Designing a minibinder for small ribosomal subunit protein bS20

How does a small helical protein take hold of a surface crowded with positive charge? That is the problem posed by our target, small ribosomal subunit protein bS20 from Oscillospiraceae. The site is mostly helical, with nonpolar residues lying among lysines, each of which offers a charged tip on a long hydrocarbon stem.

Here is the target: MAAAKNAGPKKRPTPEKRDKTNKIRAARNKATKSALKTAIKKAYVGGTDRVAVIRYAIKRVDQACAKGILHKNNAARKKSQLMKLLNKAS

And here is the 63-residue starting binder: SPALERLLAEARRIIREGGPRLREAFAILDSAADYSIDSEEMNRVLDLYMDAGKAIVEEEENQ

Co-folded model of the target and the binder:
Amino acid sequence: MAAAKNAGPKKRPTPEKRDKTNKIRAARNKATKSALKTAIKKAYVGGTDRVAVIRYAIKRVDQACAKGILHKNNAARKKSQLMKLLNKAS
Amino acid sequence: SPALERLLAEARRIIREGGPRLREAFAILDSAADYSIDSEEMNRVLDLYMDAGKAIVEEEENQ
């Protein structure tokens, strides 16, 4: 029997493993989304140290892109908008 | 999701109107971010965060 179709035990997808992985990824993505939205809000309406806050928001956009939360084209557009804000505040 | 679309529509309306309620858009968008599932939905939420922020800055500059 060279055909290892493996309709037997443990060949079904492993829902428990995928569920655990999805929960970990979802929790990590939630934290990244929260940090990103907070950083952007503070860049526009935060109190002091605008330059540092805006640079942090740009860093957070890059991090979200690296995690797949934002596509690269969307991340580039948001960085461009934040760079304009940074130049104005500098 | 229908909840996300409703929140985004409300945020857009507040941003379009401007004025004293403009900062309320952030609270609505905080809720919308919790409903965003994929990168396109998150992009839409963040675009509106930036639109609201820009509107606030522009109003403060025109004082």
């Amino acid at each position: 029997m060279a055909a290892a179709k493996n309709a037997g035990p443990k060949k079904r997808p492993t829902p428990e493993k995928r569920d655990k992985t999805n929960k970990i990824r979802a929790a990590r993505n939630k934290a990244t989304k929260s940090a990103l939205k907070t950083a952007i809000k503070k860049a526009y309406v935060g109190g002091t140290d605008r330059v540092a806050v805006i640079r942090y928001a740009i860093k957070r956009v890059d991090q979200a892109c690296a995690k797949g939360i934002l596509h690269k084209n969307n991340a580039a557009r948001k960085k461009s908008q934040l760079m304009k804000l940074l130049n104005k505040a500098s | 999701s229908p909840a996300l679309e409703r929140l985004l529509a409300e945020a857009r309306r507040i941003i379009r109107e401007g004025g004293p309620r403009l900062r309320e858009a952030f609270a609505i968008l905080d809720s919308a971010a919790d409903y965003s599932i994929d990168s396109e939905e998150m992009n839409r939420v963040l675009d509106l965060y930036m639109d609201a922020g820009k509107a606030i800055v522009e109003e403060e500059e025109n004082q």

Every complex we discuss is a computed model, so the binding outcomes are predictions rather than measurements. Each candidate carries mutations in the binder and is compared with the parent sequence, the best design up to that point.

1. We begin with I56E, in the binder's third helix, where isoleucine rests against target V45. The model suggests that I56E leaves affinity far lower than before. Glutamate still reaches V45, but the salt bridge from binder E61 to target K88 disappears. A charge is probably a poor partner for valine, and we keep the parent sequence.

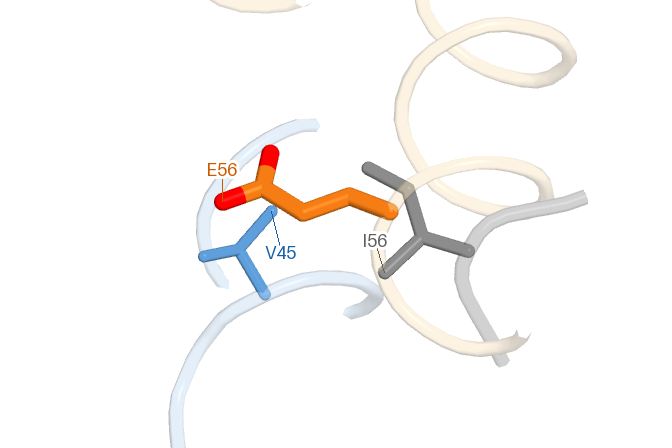
I56E beside target V45, with the old side chain in gray, the new one in orange and the target in blue. Dashes in these pictures mark polar contacts in a single prediction; the text goes by what most predictions agree on, which may be fewer bonds.

2. Next come M42F, M50Q and K54M, all in helix 3. M42 touches target K33, M50 lies against target I40, Y44, K78, Q81 and L82, and K54 meets target Y44. With these applied, predicted binding is roughly maintained, and the parent sequence stays. F42 adds target L36 and I69, while M54 keeps Y44. Q50 makes hydrogen bonds but gives up I40 and L82, so gains and losses may cancel.

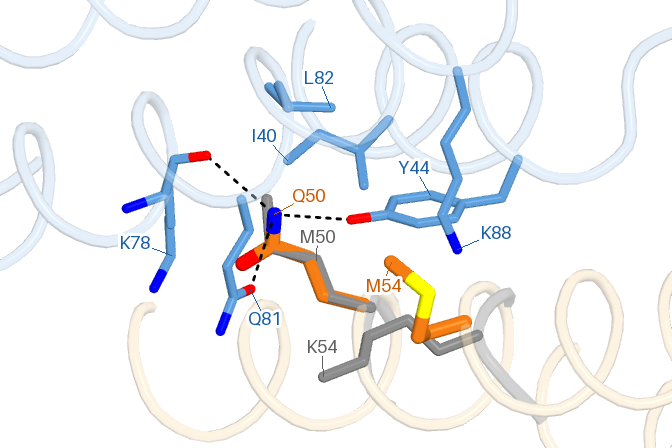
M50Q and K54M with target I40, Y44, K78, Q81, L82 and K88.

3. Now we combine I37E, M42F and K54M. Binder I37, in a loop, only grazes target K33, while M42 and K54 meet target K33 and Y44, respectively. This candidate is predicted to bind more tightly than the parent sequence, and all three mutations carry forward. E37 makes no lasting contact, M54 stays on Y44, and F42 spreads across target K33, L36, K37 and I69. The ring plausibly fills a nonpolar patch, although this candidate cannot separate the three contributions.

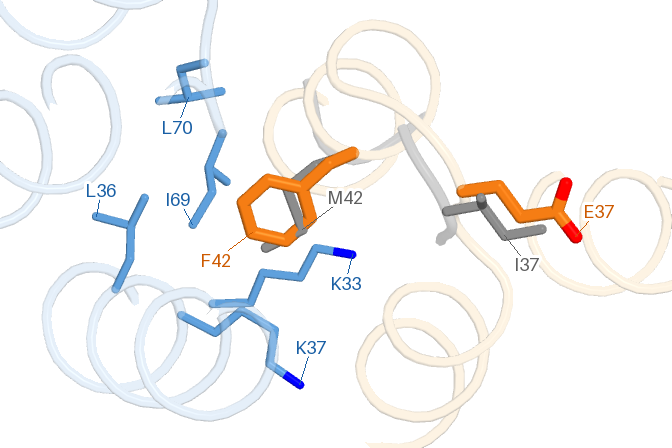
M42F and I37E with target K33, L36, K37, I69 and L70.

4. Consider E24T, N43D and M50Q. E24, in helix 2, has no steady partner, N43 touches target N74 and hydrogen bonds to target K78, and M50 covers target Y44, K78, Q81 and L82. These mutations are expected to leave the binder less able to bind, so none is kept. D43 forms salt bridges with target R77 and K78, while Q50 gains hydrogen bonds and loses L82. Lost nonpolar contact may outweigh the new polar pairings.

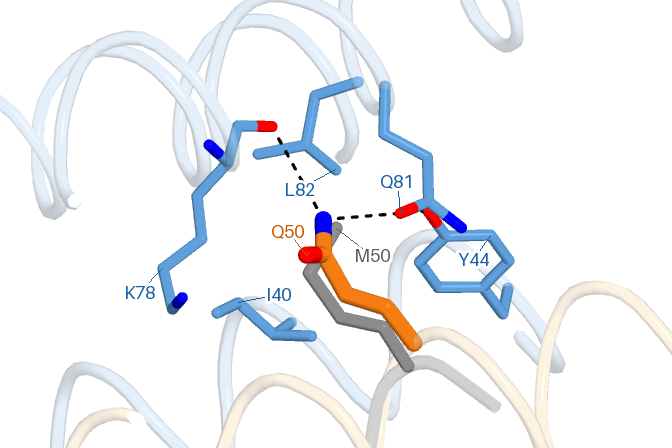
M50Q among target I40, Y44, K78, Q81 and L82.

5. M50H alone replaces that same methionine, lying between target Y44 and L82. The model suggests that affinity falls, and methionine stays. Histidine hydrogen bonds to Y44 and touches target Q81, but lets go of target K78 and L82. A flexible, nonpolar chain seems to span this space better than a polar ring.

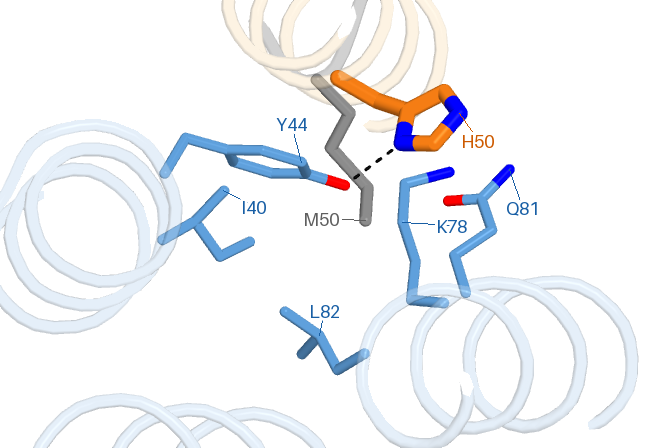
M50H among target I40, Y44, K78, Q81 and L82.

6. Take D34N, F42Y and E61P together. D34 brushes target K30, F42 sits against target K33, L36, K37 and I69, and E61 pairs with target K88. With these applied, computed binding is reduced, and we discard them. N34 still only brushes K30. Y42 hydrogen bonds to the K33 backbone and trades K37 for target L70, while P61 loses the salt bridge. Burying a hydroxyl or putting proline in a helix could each be costly.

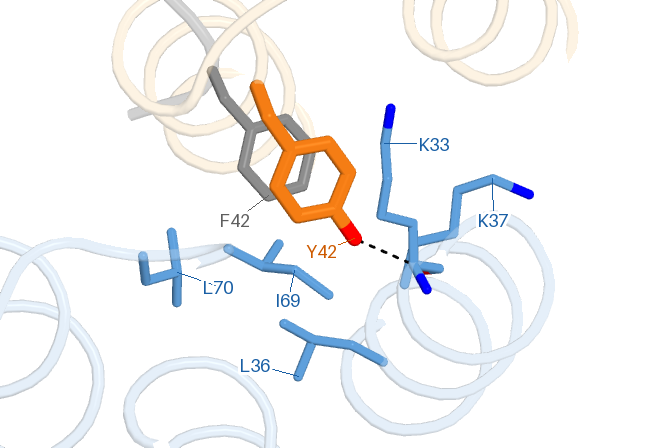
F42Y with target K33, L36, K37, I69 and L70.

7. Here E24T appears by itself, at a position with no steady hold on the target. Taken alone, it may well bind about as tightly as the parent sequence, according to the prediction. Threonine finds no partner either, which probably explains the indifference. We retain E24.

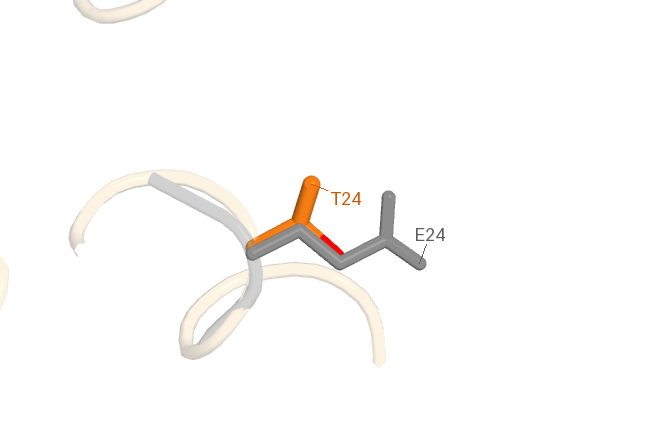
E24T, with no target residue near enough to be drawn.

8. We turn to Y49W in helix 3, where tyrosine leans on target K37 and K41. This mutation is predicted to leave the binder better able to bind, and it joins the parent sequence. Tryptophan keeps both lysines, reaches target I40 and hydrogen bonds to the K37 backbone. Its larger ring likely covers more nonpolar surface while supplying a well-placed donor.

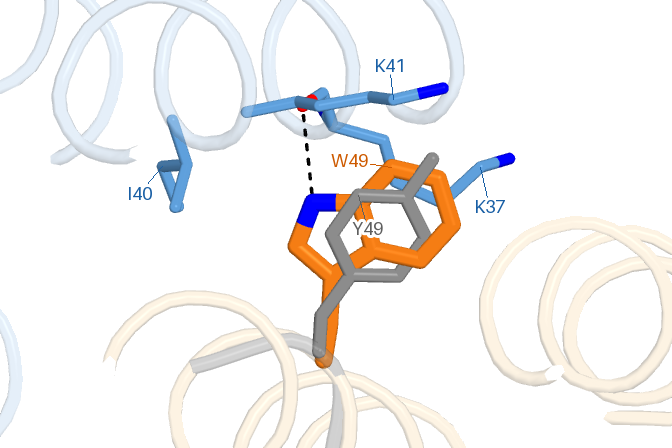
Y49W with target K37, I40 and K41.

9. D47E lengthens a helix 3 side chain that forms a salt bridge with target K78. The model suggests that affinity stays about where it was. Glutamate makes the same bridge, so the exact length appears unimportant. D47 remains.

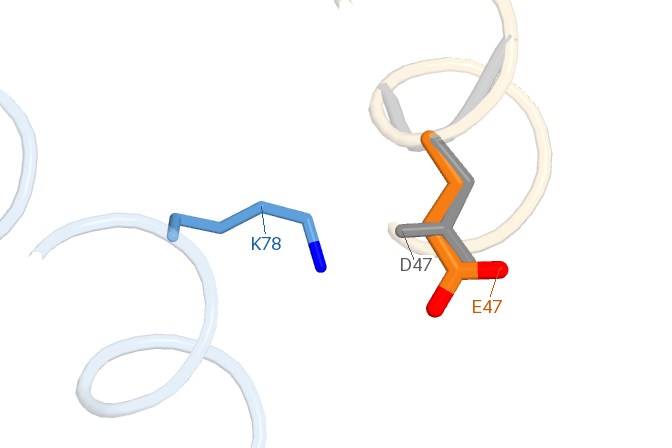
D47E beside target K78.

10. Now for D34P, L46W and E61N. In the parent sequence, D34 and E61 form salt bridges with target K30 and K88, and L46, in helix 3, nestles against target L70 and K78. With these applied, predicted binding is greatly reduced, and none is kept. Both bridges go, although N61 hydrogen bonds to the K88 backbone. W46 reaches target L36, I40, Q81 and L82, and the whole binder shifts. The bulky ring may force that move, or proline may disturb helix 2.

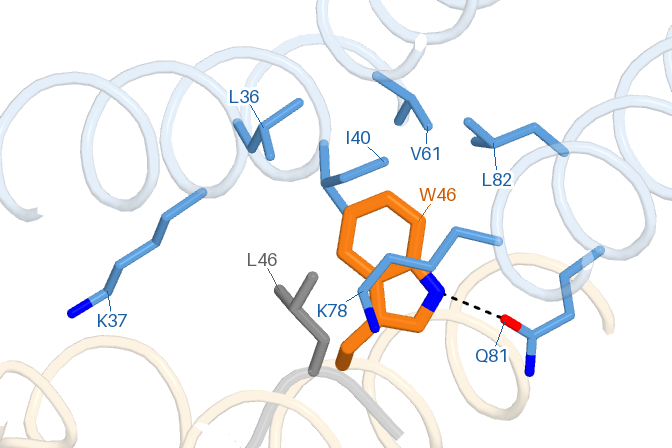
L46W with target residues including L36, I40, K78, Q81 and L82.

11. F42W enlarges the ring that now contacts target K33, L36, K37, I69 and L70. Taken alone, it is expected to bind far less tightly than the parent sequence, which we keep. Tryptophan loses K37 and I69, and binder F26 and A33 lose their contacts with target lysines. The patch probably cannot seat so large a ring without disturbing its neighbours.

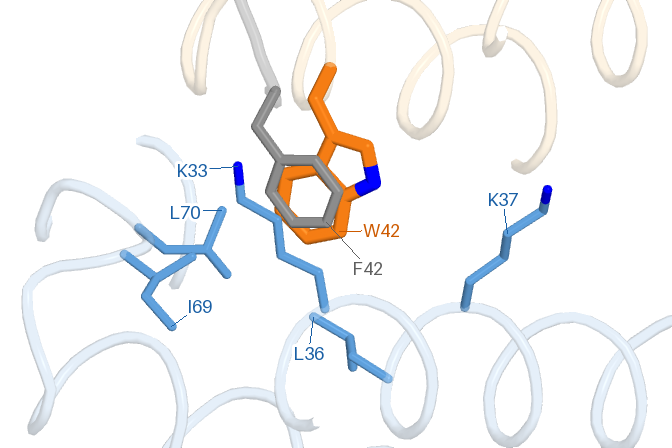
F42W with target K33, L36, K37, I69 and L70.

12. F42Q puts an amide where phenylalanine meets that same patch. The mutation is predicted to leave the binder much less able to bind, so it is dropped. Glutamine touches and hydrogen bonds to target K33 alone, and binder L46 loses target L70. Hydrogen bonding apparently cannot repay the lost nonpolar burial.

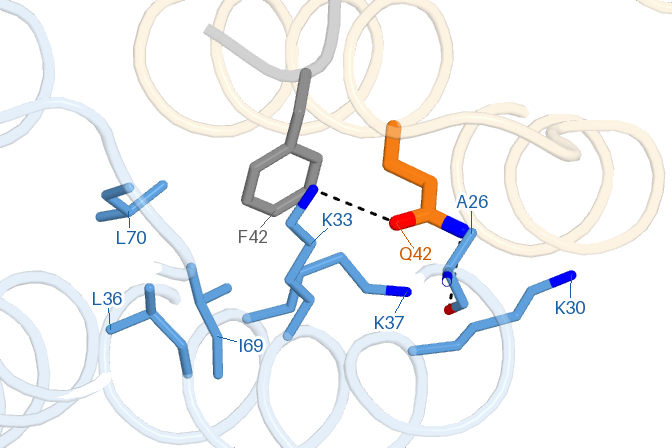
F42Q with target residues including K33, L36, K37, I69 and L70.

13. N43D now comes alone, replacing the asparagine that meets target N74 and K78. The model suggests that affinity is essentially unchanged, and N43 stays. Aspartate forms salt bridges with target R77 and K78, perhaps gaining only what it pays to shed water. Since E24T also looks neutral alone, M50Q becomes the likeliest source of the loss in candidate 4.

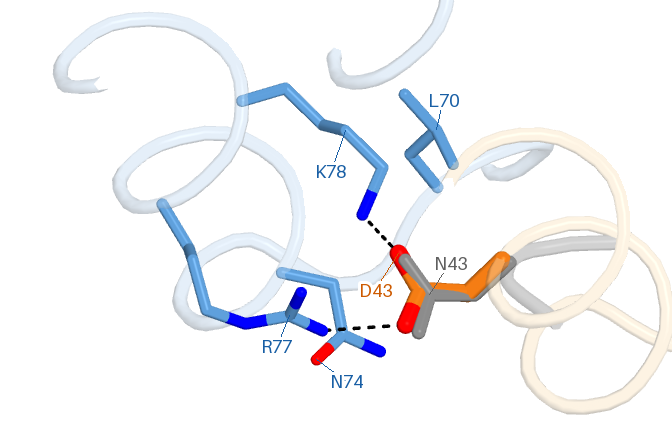
N43D with target L70, N74, R77 and K78.

14. Consider F26A, D34E and I56L. From helix 2, F26 lies on target K41 and D34 pairs with target K30, while I56 in helix 3 touches target V45. With these applied, modelled binding is sharply reduced, and the parent sequence stands. None of the new residues holds a steady contact. Even conservative swaps seem able to spoil the fit, though we cannot apportion the loss.

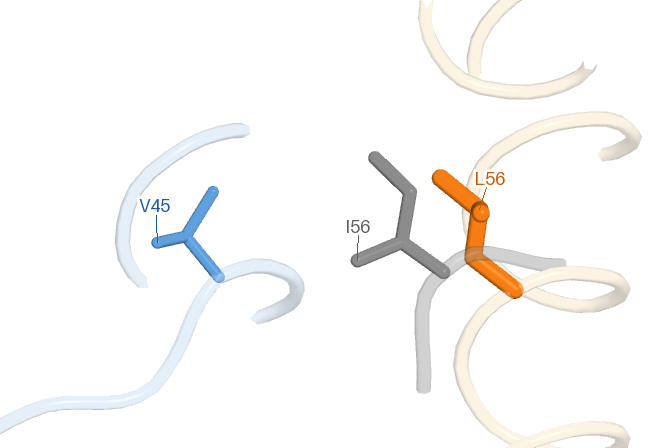
I56L beside target V45.

15. F42A leaves a methyl group where the ring spans target K33, L36, K37, I69 and L70. Taken alone, it is predicted to bind far less tightly than the parent sequence, and we set it aside. The model settles on no reliable arrangement, so there are no new contacts to interpret. Presumably an anchor is gone.

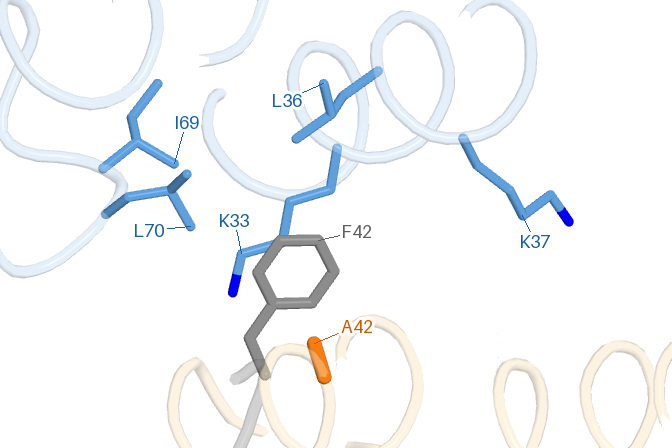
F42A with target K33, L36, K37, I69 and L70.

16. F26W enlarges the helix 2 ring resting on target K41. This mutation is expected to leave the binder less able to bind, so F26 stays. Tryptophan still touches K41, and the local contacts do not explain the result. Farther away, binder F42 loses target K37 and L70, which may reflect a subtle change in seating.

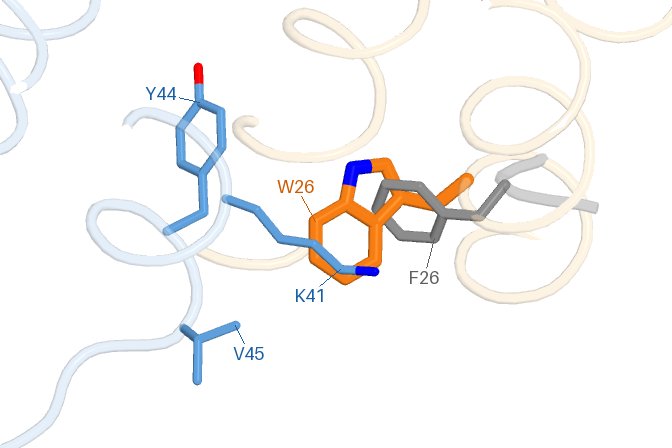
F26W with target K41, Y44 and V45, the old binder overlaid on the new pose.

The best design is therefore candidate 8, carrying I37E, M42F, Y49W and K54M. It is predicted to bind far better than the starting binder, with a confidently modelled interface.

Here is its sequence: SPALERLLAEARRIIREGGPRLREAFAILDSAADYSEDSEEFNRVLDLWMDAGMAIVEEEENQ

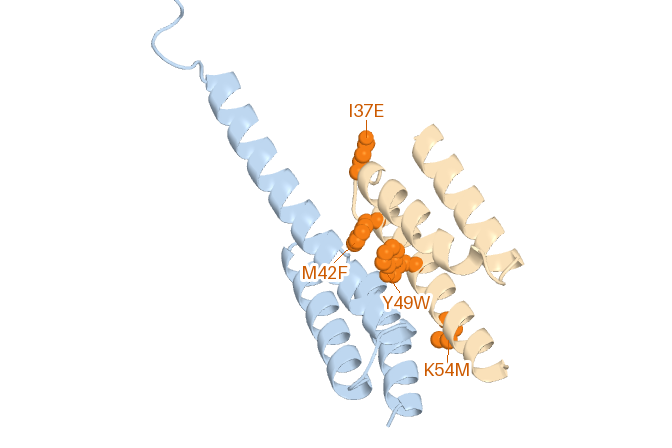
The whole final complex, with the target in pale blue, the binder in pale orange and side chains that differ from the start as orange spheres.

So what does this target want? The predictions favor well-fitted nonpolar side chains along binder helix 3. Position 42 prefers phenylalanine against target L36, I69 and L70, with tryptophan, glutamine and alanine all faring much worse. Position 49 prefers tryptophan over tyrosine beside target K37, I40 and K41, and position 50 prefers methionine, reaching from target Y44 to L82. The best design also keeps binder F26 on target K41, L46 on target L70 and K78, M54 on target Y44, and I56 on target V45.

Around this core, binder D30, D34, D47 and E61 pair with target lysines, though an extra acid at position 43 brings no predicted gain. The predictions argue against a polar residue at 50, an acid at 56 or a larger ring at 26 and, less certainly because the mutations come in groups, against bulk at 46 or prolines in the helices. For all the target's positive charge, they favor a snug nonpolar fit at the center, with acids meeting the lysines around it.